Minibinder design against a Chryseobacterium RelE/ParE family toxin

A tyrosine on one of the target's helices marks this site, lying between a hydrophobic helical surface and a short strand near the N-terminus. The target is a type II toxin-antitoxin system RelE/ParE family toxin from Chryseobacterium, and the binder is an 88-residue minibinder. All structures and effects here come from computation, not from experiment.

Target sequence: MQERQAVVISEDVLDYLAELSYVLFKNGYFDYFENALNYVDDIYNDIFRYIYIAKRIKVHAKHRDFGDFYFVIKTNRRTAWHIYFIEKDKIYYITKILNNHLETARFLNM

Starting binder: MSKKGLFSISFESLEEIKKKLEEIKNSNLSKEEKEKLVDEIAEILKKNEGPPGFLIMMLHMLLLSSGLFSPEEIFYIIQYVEEKLKSQ

Computed backbone of the complex, before any changes:
């Protein structure tokens, strides 16, 4: 059934996603923590859904520490997540995630 | 720094899952026996709060930190558990 290449998400990205749910709820983006959890869950699932089909965009050489390519997940009209990855030995490694509206460093500077 | 990413999974659940992962890797088990252990891991995850994907994210992190599994094995286990959680 599966001919899909394996996808592994780095610990840094997993840590970021886990903290994101708390930060979004704490900052008032969602009235209930469960809704923040569901939002992050959707991003996580969409990474696995779209990495095989989304337009991959080459990362500029100055930012190659982020990854070799990225694709975009839009969660609403104003919010897009950039999902950075590398492909090595037929495996996709998700290496970084950034938001187009929010400075990720501000969320992580706690 | 707070360990906010683990706040919805109990320490007891994490330890129990770790023991089962070690058994999967270190035992001479059939595919069917390994799948039974992974089913038990899914049941442990269900005891904790959170949507299925969040629980799977925590398992993904445990698989990575264990150092026991190849990327292909991690991906297989994650997909298997997702199917089990989604079927509920």

That tyrosine is target Y44. The starting binder faces the site with its third and fourth helices and nearby loops. Each trial makes one or more swaps in the current lead, initially the starting binder, and is compared with it.

Trial 1. M57L is predicted to destabilize the complex severely. In the lead, M57 on helix 3 lies against target L14, L17, A18, V40 and Y44, whereas the variant has no reliable pose. Leucine is also hydrophobic, but its shorter, branched side chain may fit this patch less well.

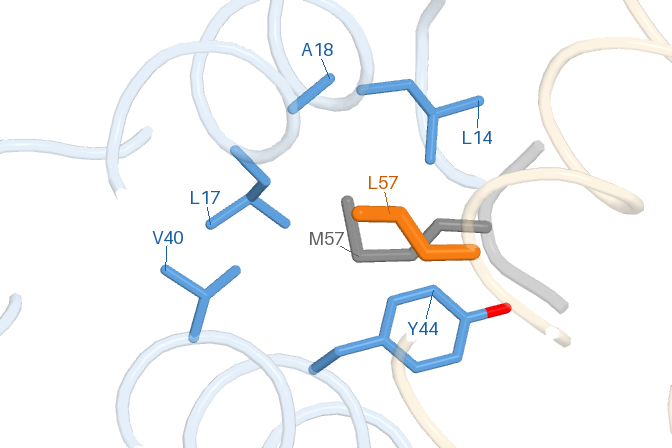
M57L beside target L14, L17, A18, V40 and Y44, with the old side chain gray, the new one orange and target residues blue. Here and below, any dashes link polar atoms that lie close in one sampled model; the discussion ignores those that don't recur across predictions.

Trial 2. M57F is also predicted to destabilize the complex greatly, and the binder cannot be placed with confidence. A rigid ring is no substitute either, which suggests that the patch beside target Y44 suits methionine's slim, flexible shape.

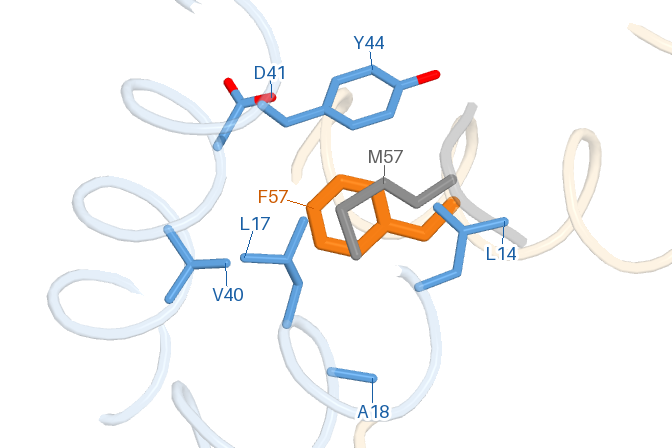
M57F with target L14, L17, A18, V40, D41 and Y44.

Trial 3. For K4Y+H60Y, the prediction is a strongly destabilized complex. Loop residue K4 touches target E19. H60, on helix 3, packs against target V8, I9 and L14 and hydrogen-bonds to Y44 and the I9 backbone. Tyrosine probably cannot reproduce that geometry, but no dependable pose emerges and either swap could be responsible.

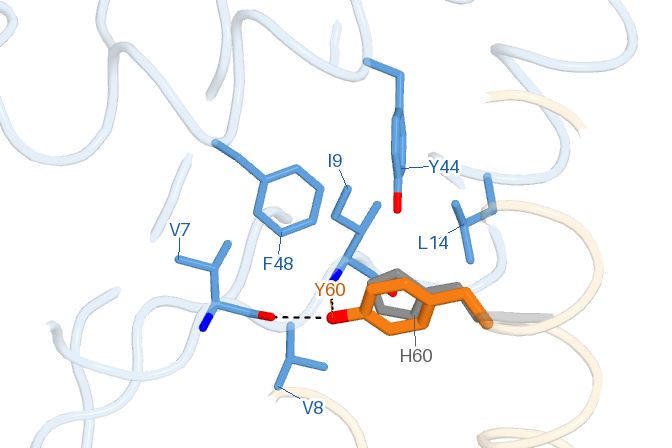
H60Y with target V8, I9, L14, Y44 and F48.

Trial 4. F75Y is predicted to destabilize the complex. On helix 4, the new ring keeps phenylalanine's contacts with target A6, V7 and F48 and adds a hydrogen bond to Y52. The contacts do not explain the loss, though partly burying a hydroxyl may cost more than the bond returns.

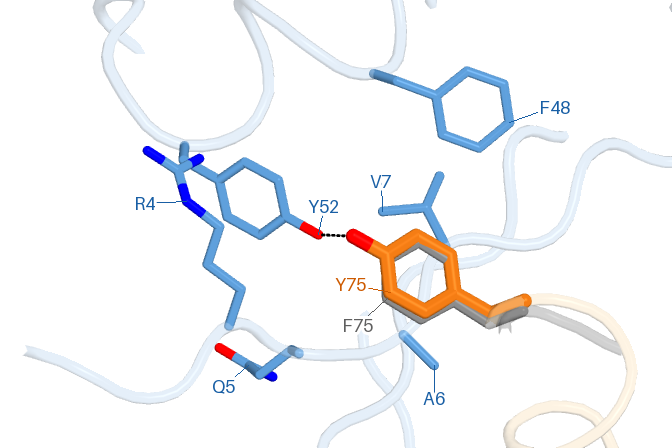
F75Y with target A6, V7, F48 and Y52.

Trial 5. F7P leaves predicted stability essentially unchanged. Proline at this loop position still meets target F33 and also reaches L37, so the aromatic ring appears dispensable. The lead stays as it is.

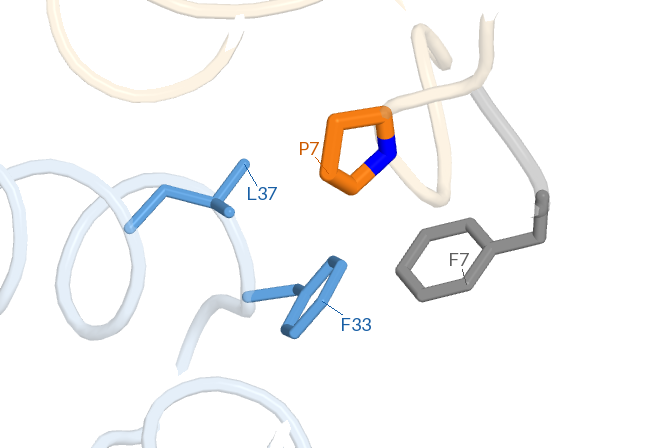
F7P with target F33 and L37, the old binder laid onto the new pose.

Trial 6. K4G+F75L is predicted to destabilize the complex sharply, and its pose is uncertain. Glycine removes the side chain that touches target E19, while leucine offers A6, V7 and F48 less surface than a phenyl ring. The two effects cannot be separated.

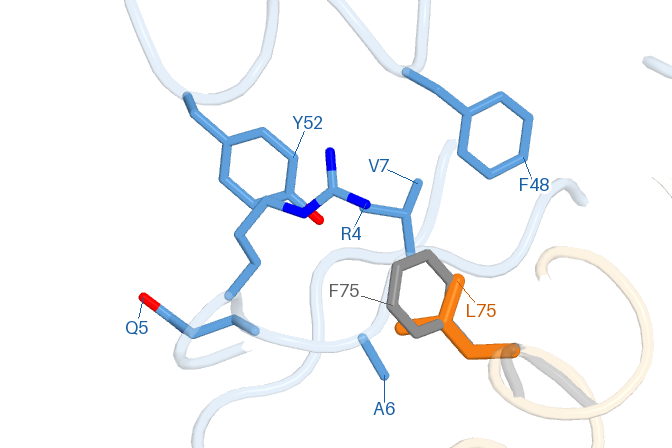
F75L with target A6, V7 and F48, the variant laid onto the earlier design's pose.

Trial 7. Together, M61I+F75Y are predicted to destabilize the complex. I61 on helix 3 touches target L14 as methionine does, Y75 again bonds to target Y52, and binder F54 gains a backbone hydrogen bond to target D41. The outcome resembles that of F75Y alone, so isoleucine offers no evident rescue.

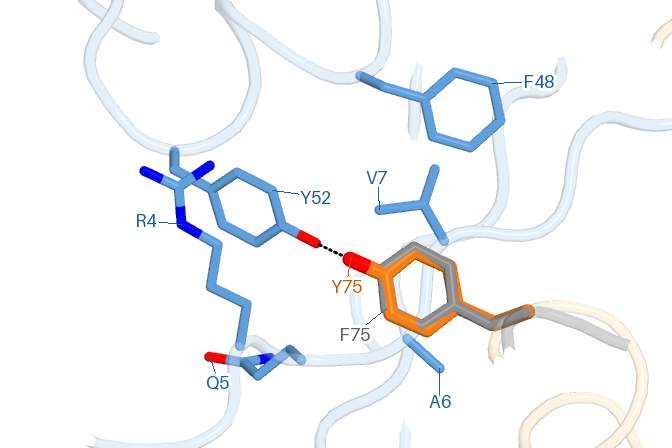
F75Y with target A6, V7, F48 and Y52.

Trial 8. F7H+H60W brings a large predicted destabilization, with no trustworthy pose. Histidine puts a more polar ring where F7 meets target F33, and tryptophan is much bulkier than the histidine bridging target I9 and Y44. Since position 7 tolerates proline, H60W is the likelier cause, although it is not isolated.

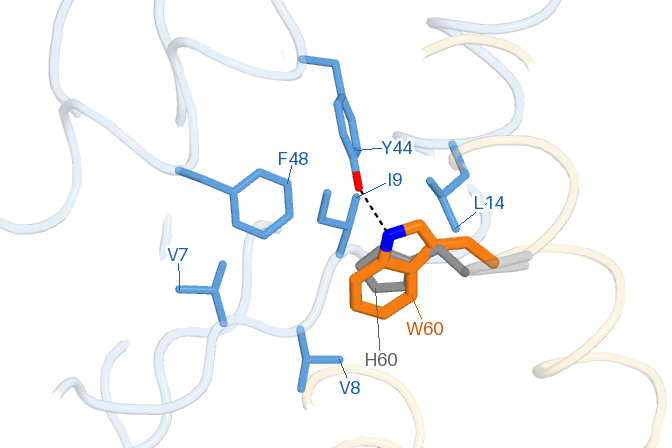
H60W with target V8, I9, L14, Y44 and F48.

Trial 9. F75M is predicted to destabilize the complex heavily, leaving the binder's placement unresolved. Hydrophobicity alone seems insufficient against target A6, V7 and F48, where a flat ring probably packs better than a flexible chain.

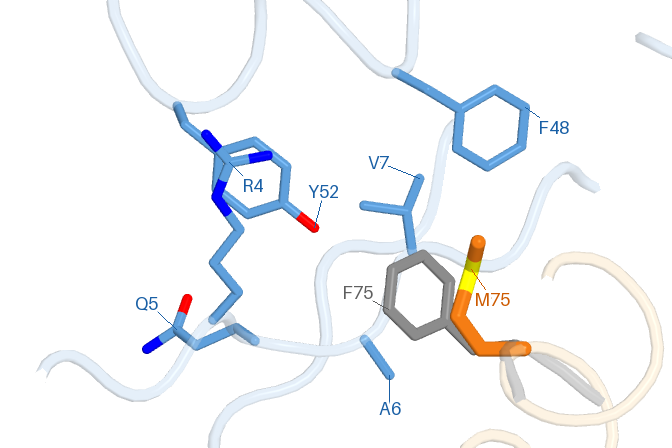
F75M with target A6, V7 and F48.

Trial 10. The combination S65Y+E72F+F75Y is predicted to destabilize the complex. In the lead, S65 on helix 3 only grazes target E11, and E72 on helix 4 rests on target I91. The variant lacks a credible pose, and because F75Y is unfavorable alone, little can be inferred about the other new rings.

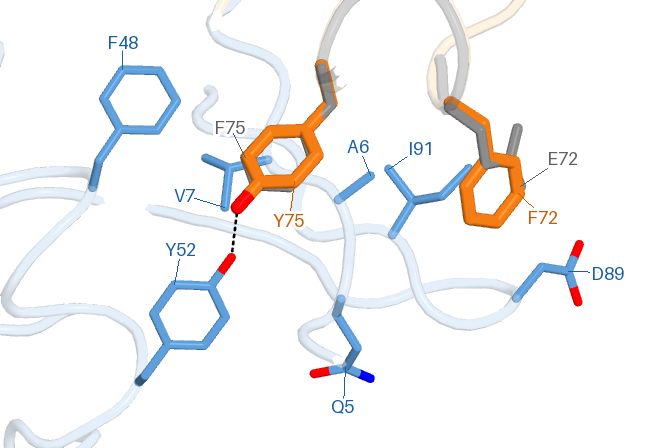
F75Y and E72F with target A6, V7, F48, Y52 and I91.

Trial 11. S8G is predicted to stabilize the complex, and the variant becomes the current lead. Neither serine nor glycine makes lasting contact with the target, so the effect is presumably indirect, perhaps through a freer loop backbone. Neighboring F7 now lies against target A18.

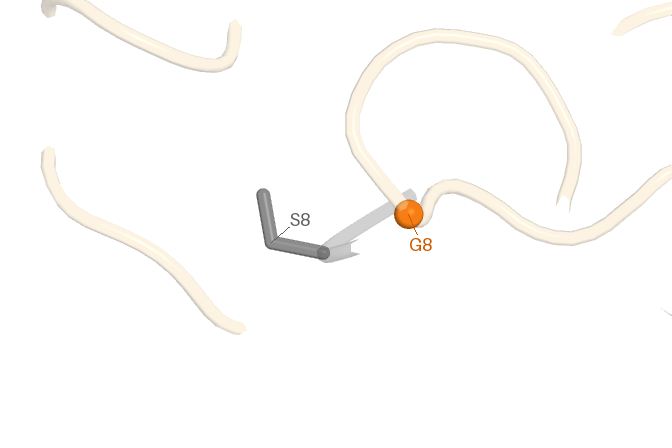
S8G, with no target residue close enough to be drawn.

Trial 12. I56R+L64E is predicted to destabilize the complex drastically, and no pose is well supported. On helix 3, I56 packs against target Y44, while L64 brushes the stretch from target V8 to E11, as well as L14. Both swaps bring charge to largely nonpolar surroundings, and E64 might also repel target E11.

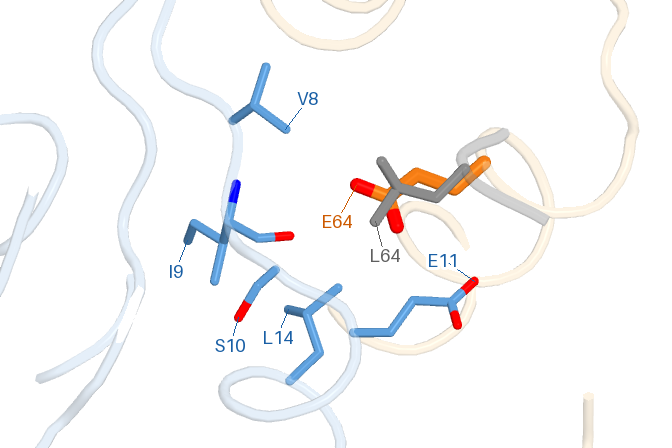
L64E with target V8, I9, S10, E11 and L14.

Trial 13. With F75L+Y76M+I78E, all on helix 4, the complex is predicted to be greatly destabilized. Y76 has no persistent target contact, and I78 just reaches target Y44. Losing the ring against target F48 and placing an acid near Y44 could both hurt, but there is no firm pose to judge from.

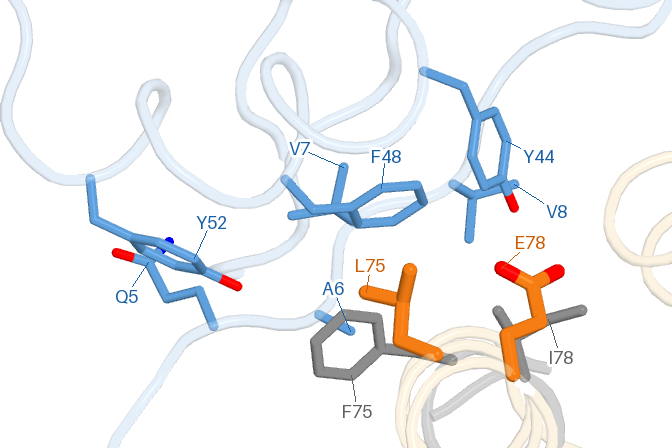
F75L and I78E with target A6, V7, Y44 and F48, the variant laid onto the earlier design's pose.

Trial 14. M57L, now in the lead carrying G8, is predicted to destabilize the complex, though less severely than in trial 1. Leucine keeps the contacts methionine makes here with target L14, L17 and Y44, but binder F54 loses target S21. The branched side chain may shift how helix 3 sits.

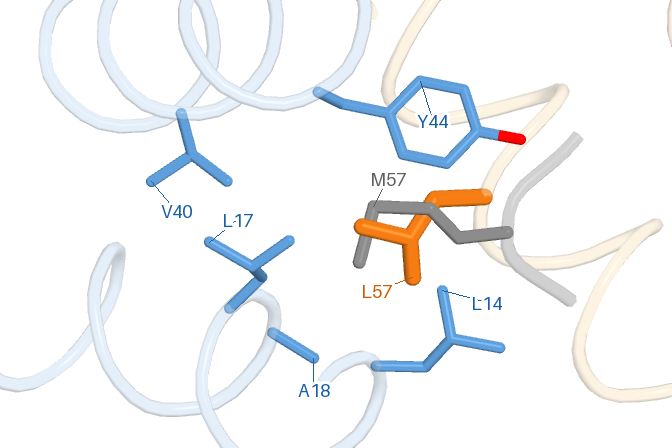
M57L with target L14, L17, A18, V40 and Y44.

Trial 15. F7P+I56N is predicted to stabilize the complex, and both swaps are carried forward. Position 7 moves from target A18 to F33, and N56 only skims target Y44. Binder F54 loses target S21 and binder M57 loses target L14, so the contacts do not account for the gain. F7P is neutral in trial 5, but that background differs, and neither swap can take the credit.

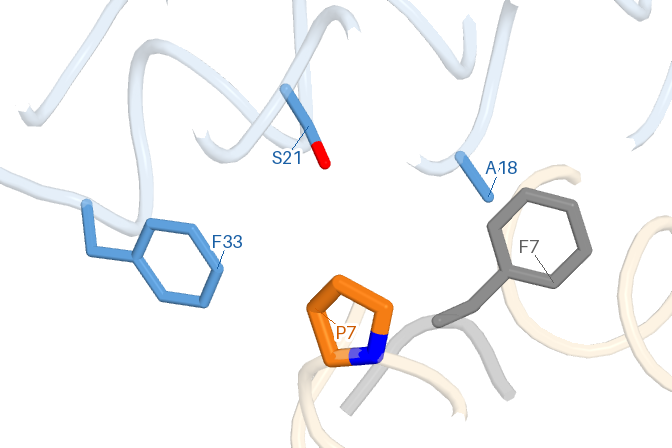
F7P with target A18, S21 and F33, the old binder laid onto the new pose.

Trial 16. P7N+G53H is predicted to destabilize the complex substantially. N7 gives up the contact with target F33. H53, on helix 3, keeps glycine's backbone hydrogen bond to target D41 and adds packing and hydrogen bonds with D41 and N45, while binder F54 loses target V40. A side chain at 53 may push the helix off its hydrophobic seat, although P7N could also contribute.

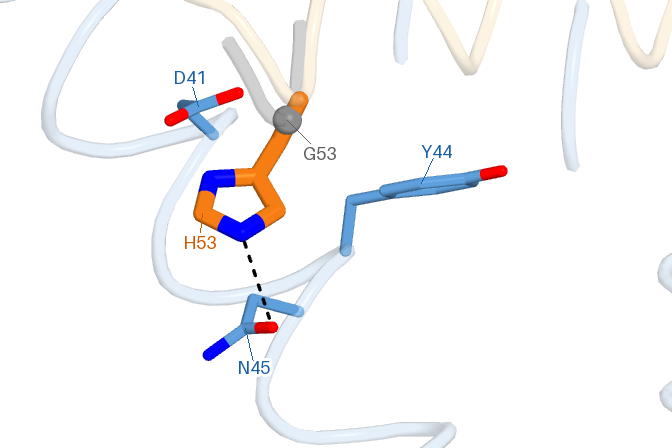
G53H with target D41, Y44 and N45.

Trial 17. The pair F54L+L64A is predicted to destabilize the complex. L54 on helix 3 retains target L37 and the backbone bond to D41, but packs against D41 in place of V40. Position 64 trades packing on target S10 for glancing contact with E11 and L14. Binder P7 gains target L37, which apparently does not make up for the smaller side chains.

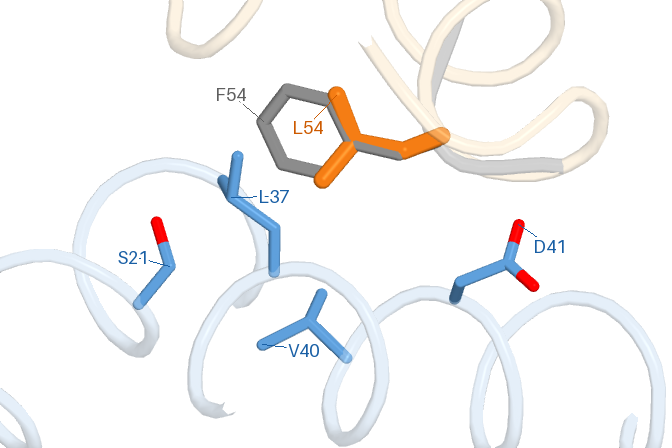
F54L with target S21, L37, V40 and D41.

Trial 18. P7K+M61K+L64M is predicted to stabilize the complex and becomes the current lead. K7 leaves target F33 for a salt bridge with E19. K61 keeps methionine's packing on target L14 and forms salt bridges with E11 and D15, while M64 shifts from target S10 to V8. Binder M58, H60 and P71 gain target A18, F48 and V8, respectively. Lysines plausibly suit this acidic helix, but no swap is tested alone.

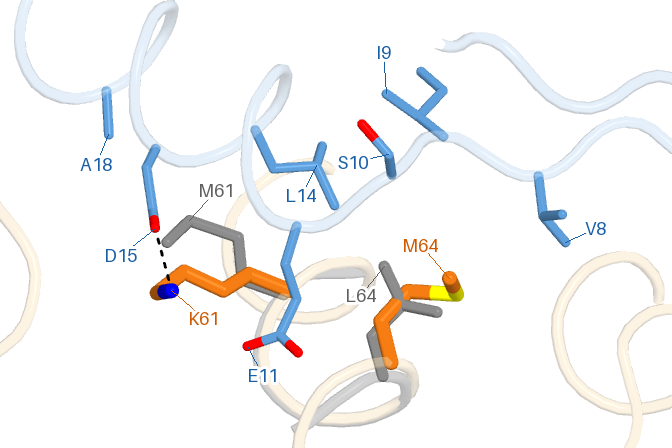
L64M and M61K with target V8, S10, E11, L14 and D15.

Trial 19. P52A+N56L+E72Y is predicted to destabilize the complex by a wide margin, with no convincing pose. In the lead, P52 and N56 lightly touch target D41 and Y44, respectively, and E72 rests on target I91. Proline may help set the start of helix 3, and both rings tried at 72 occur in destabilized variants, but the cause is unresolved.

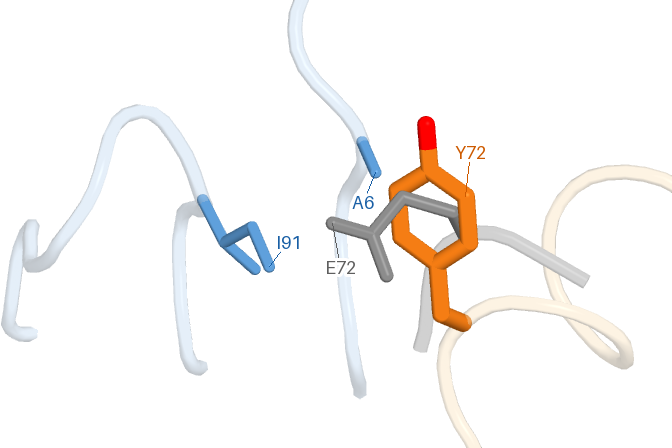
E72Y with target A6 and I91.

The best design overall comes from trial 18 and carries F7K+S8G+I56N+M61K+L64M relative to the start. Its modelled interface is confident, and its complex is predicted to be far more stable than the starting one.

Final binder: MSKKGLKGISFESLEEIKKKLEEIKNSNLSKEEKEKLVDEIAEILKKNEGPPGFLNMMLHKLLMSSGLFSPEEIFYIIQYVEEKLKSQ

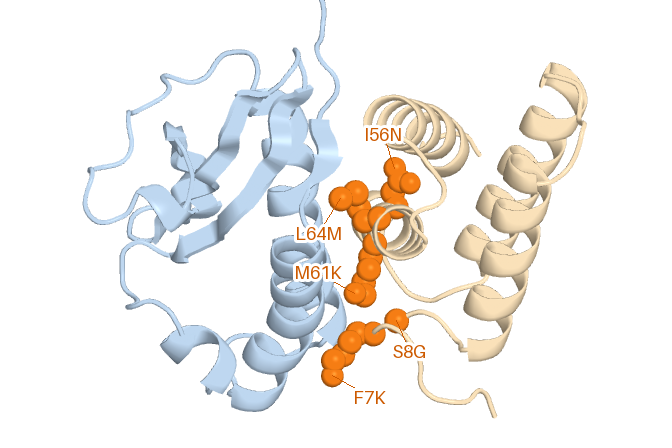
The whole final complex, with the target pale blue, the binder pale orange and side chains that differ from the start as orange spheres.

The predictions favor a binder that keeps a closely fitted core. Methionine at 57 covers target L17, A18, V40 and Y44, and plain phenylalanine at 75 meets target A6, V7 and F48. Even conservative single swaps at these positions are unfavorable. On evidence from combined swaps, the predictions also favor histidine at 60 to bridge target Y44 and the I9 backbone, glycine at 53 beside target D41, and phenylalanine at 54 against target L37 and V40.

Around that core, they favor glycine at loop position 8 and, as a group, lysines at 7 and 61 facing target E19, E11 and D15 with methionine at 64 against target V8. Position 56 accepts a small polar residue. Best avoided, though seen only in combinations, are larger rings at 60, aromatics at 72 and acids at 64 or 78. Added hydrogen bonds are no guarantee, since variants that gain them at 53 or 75 are predicted to be less stable.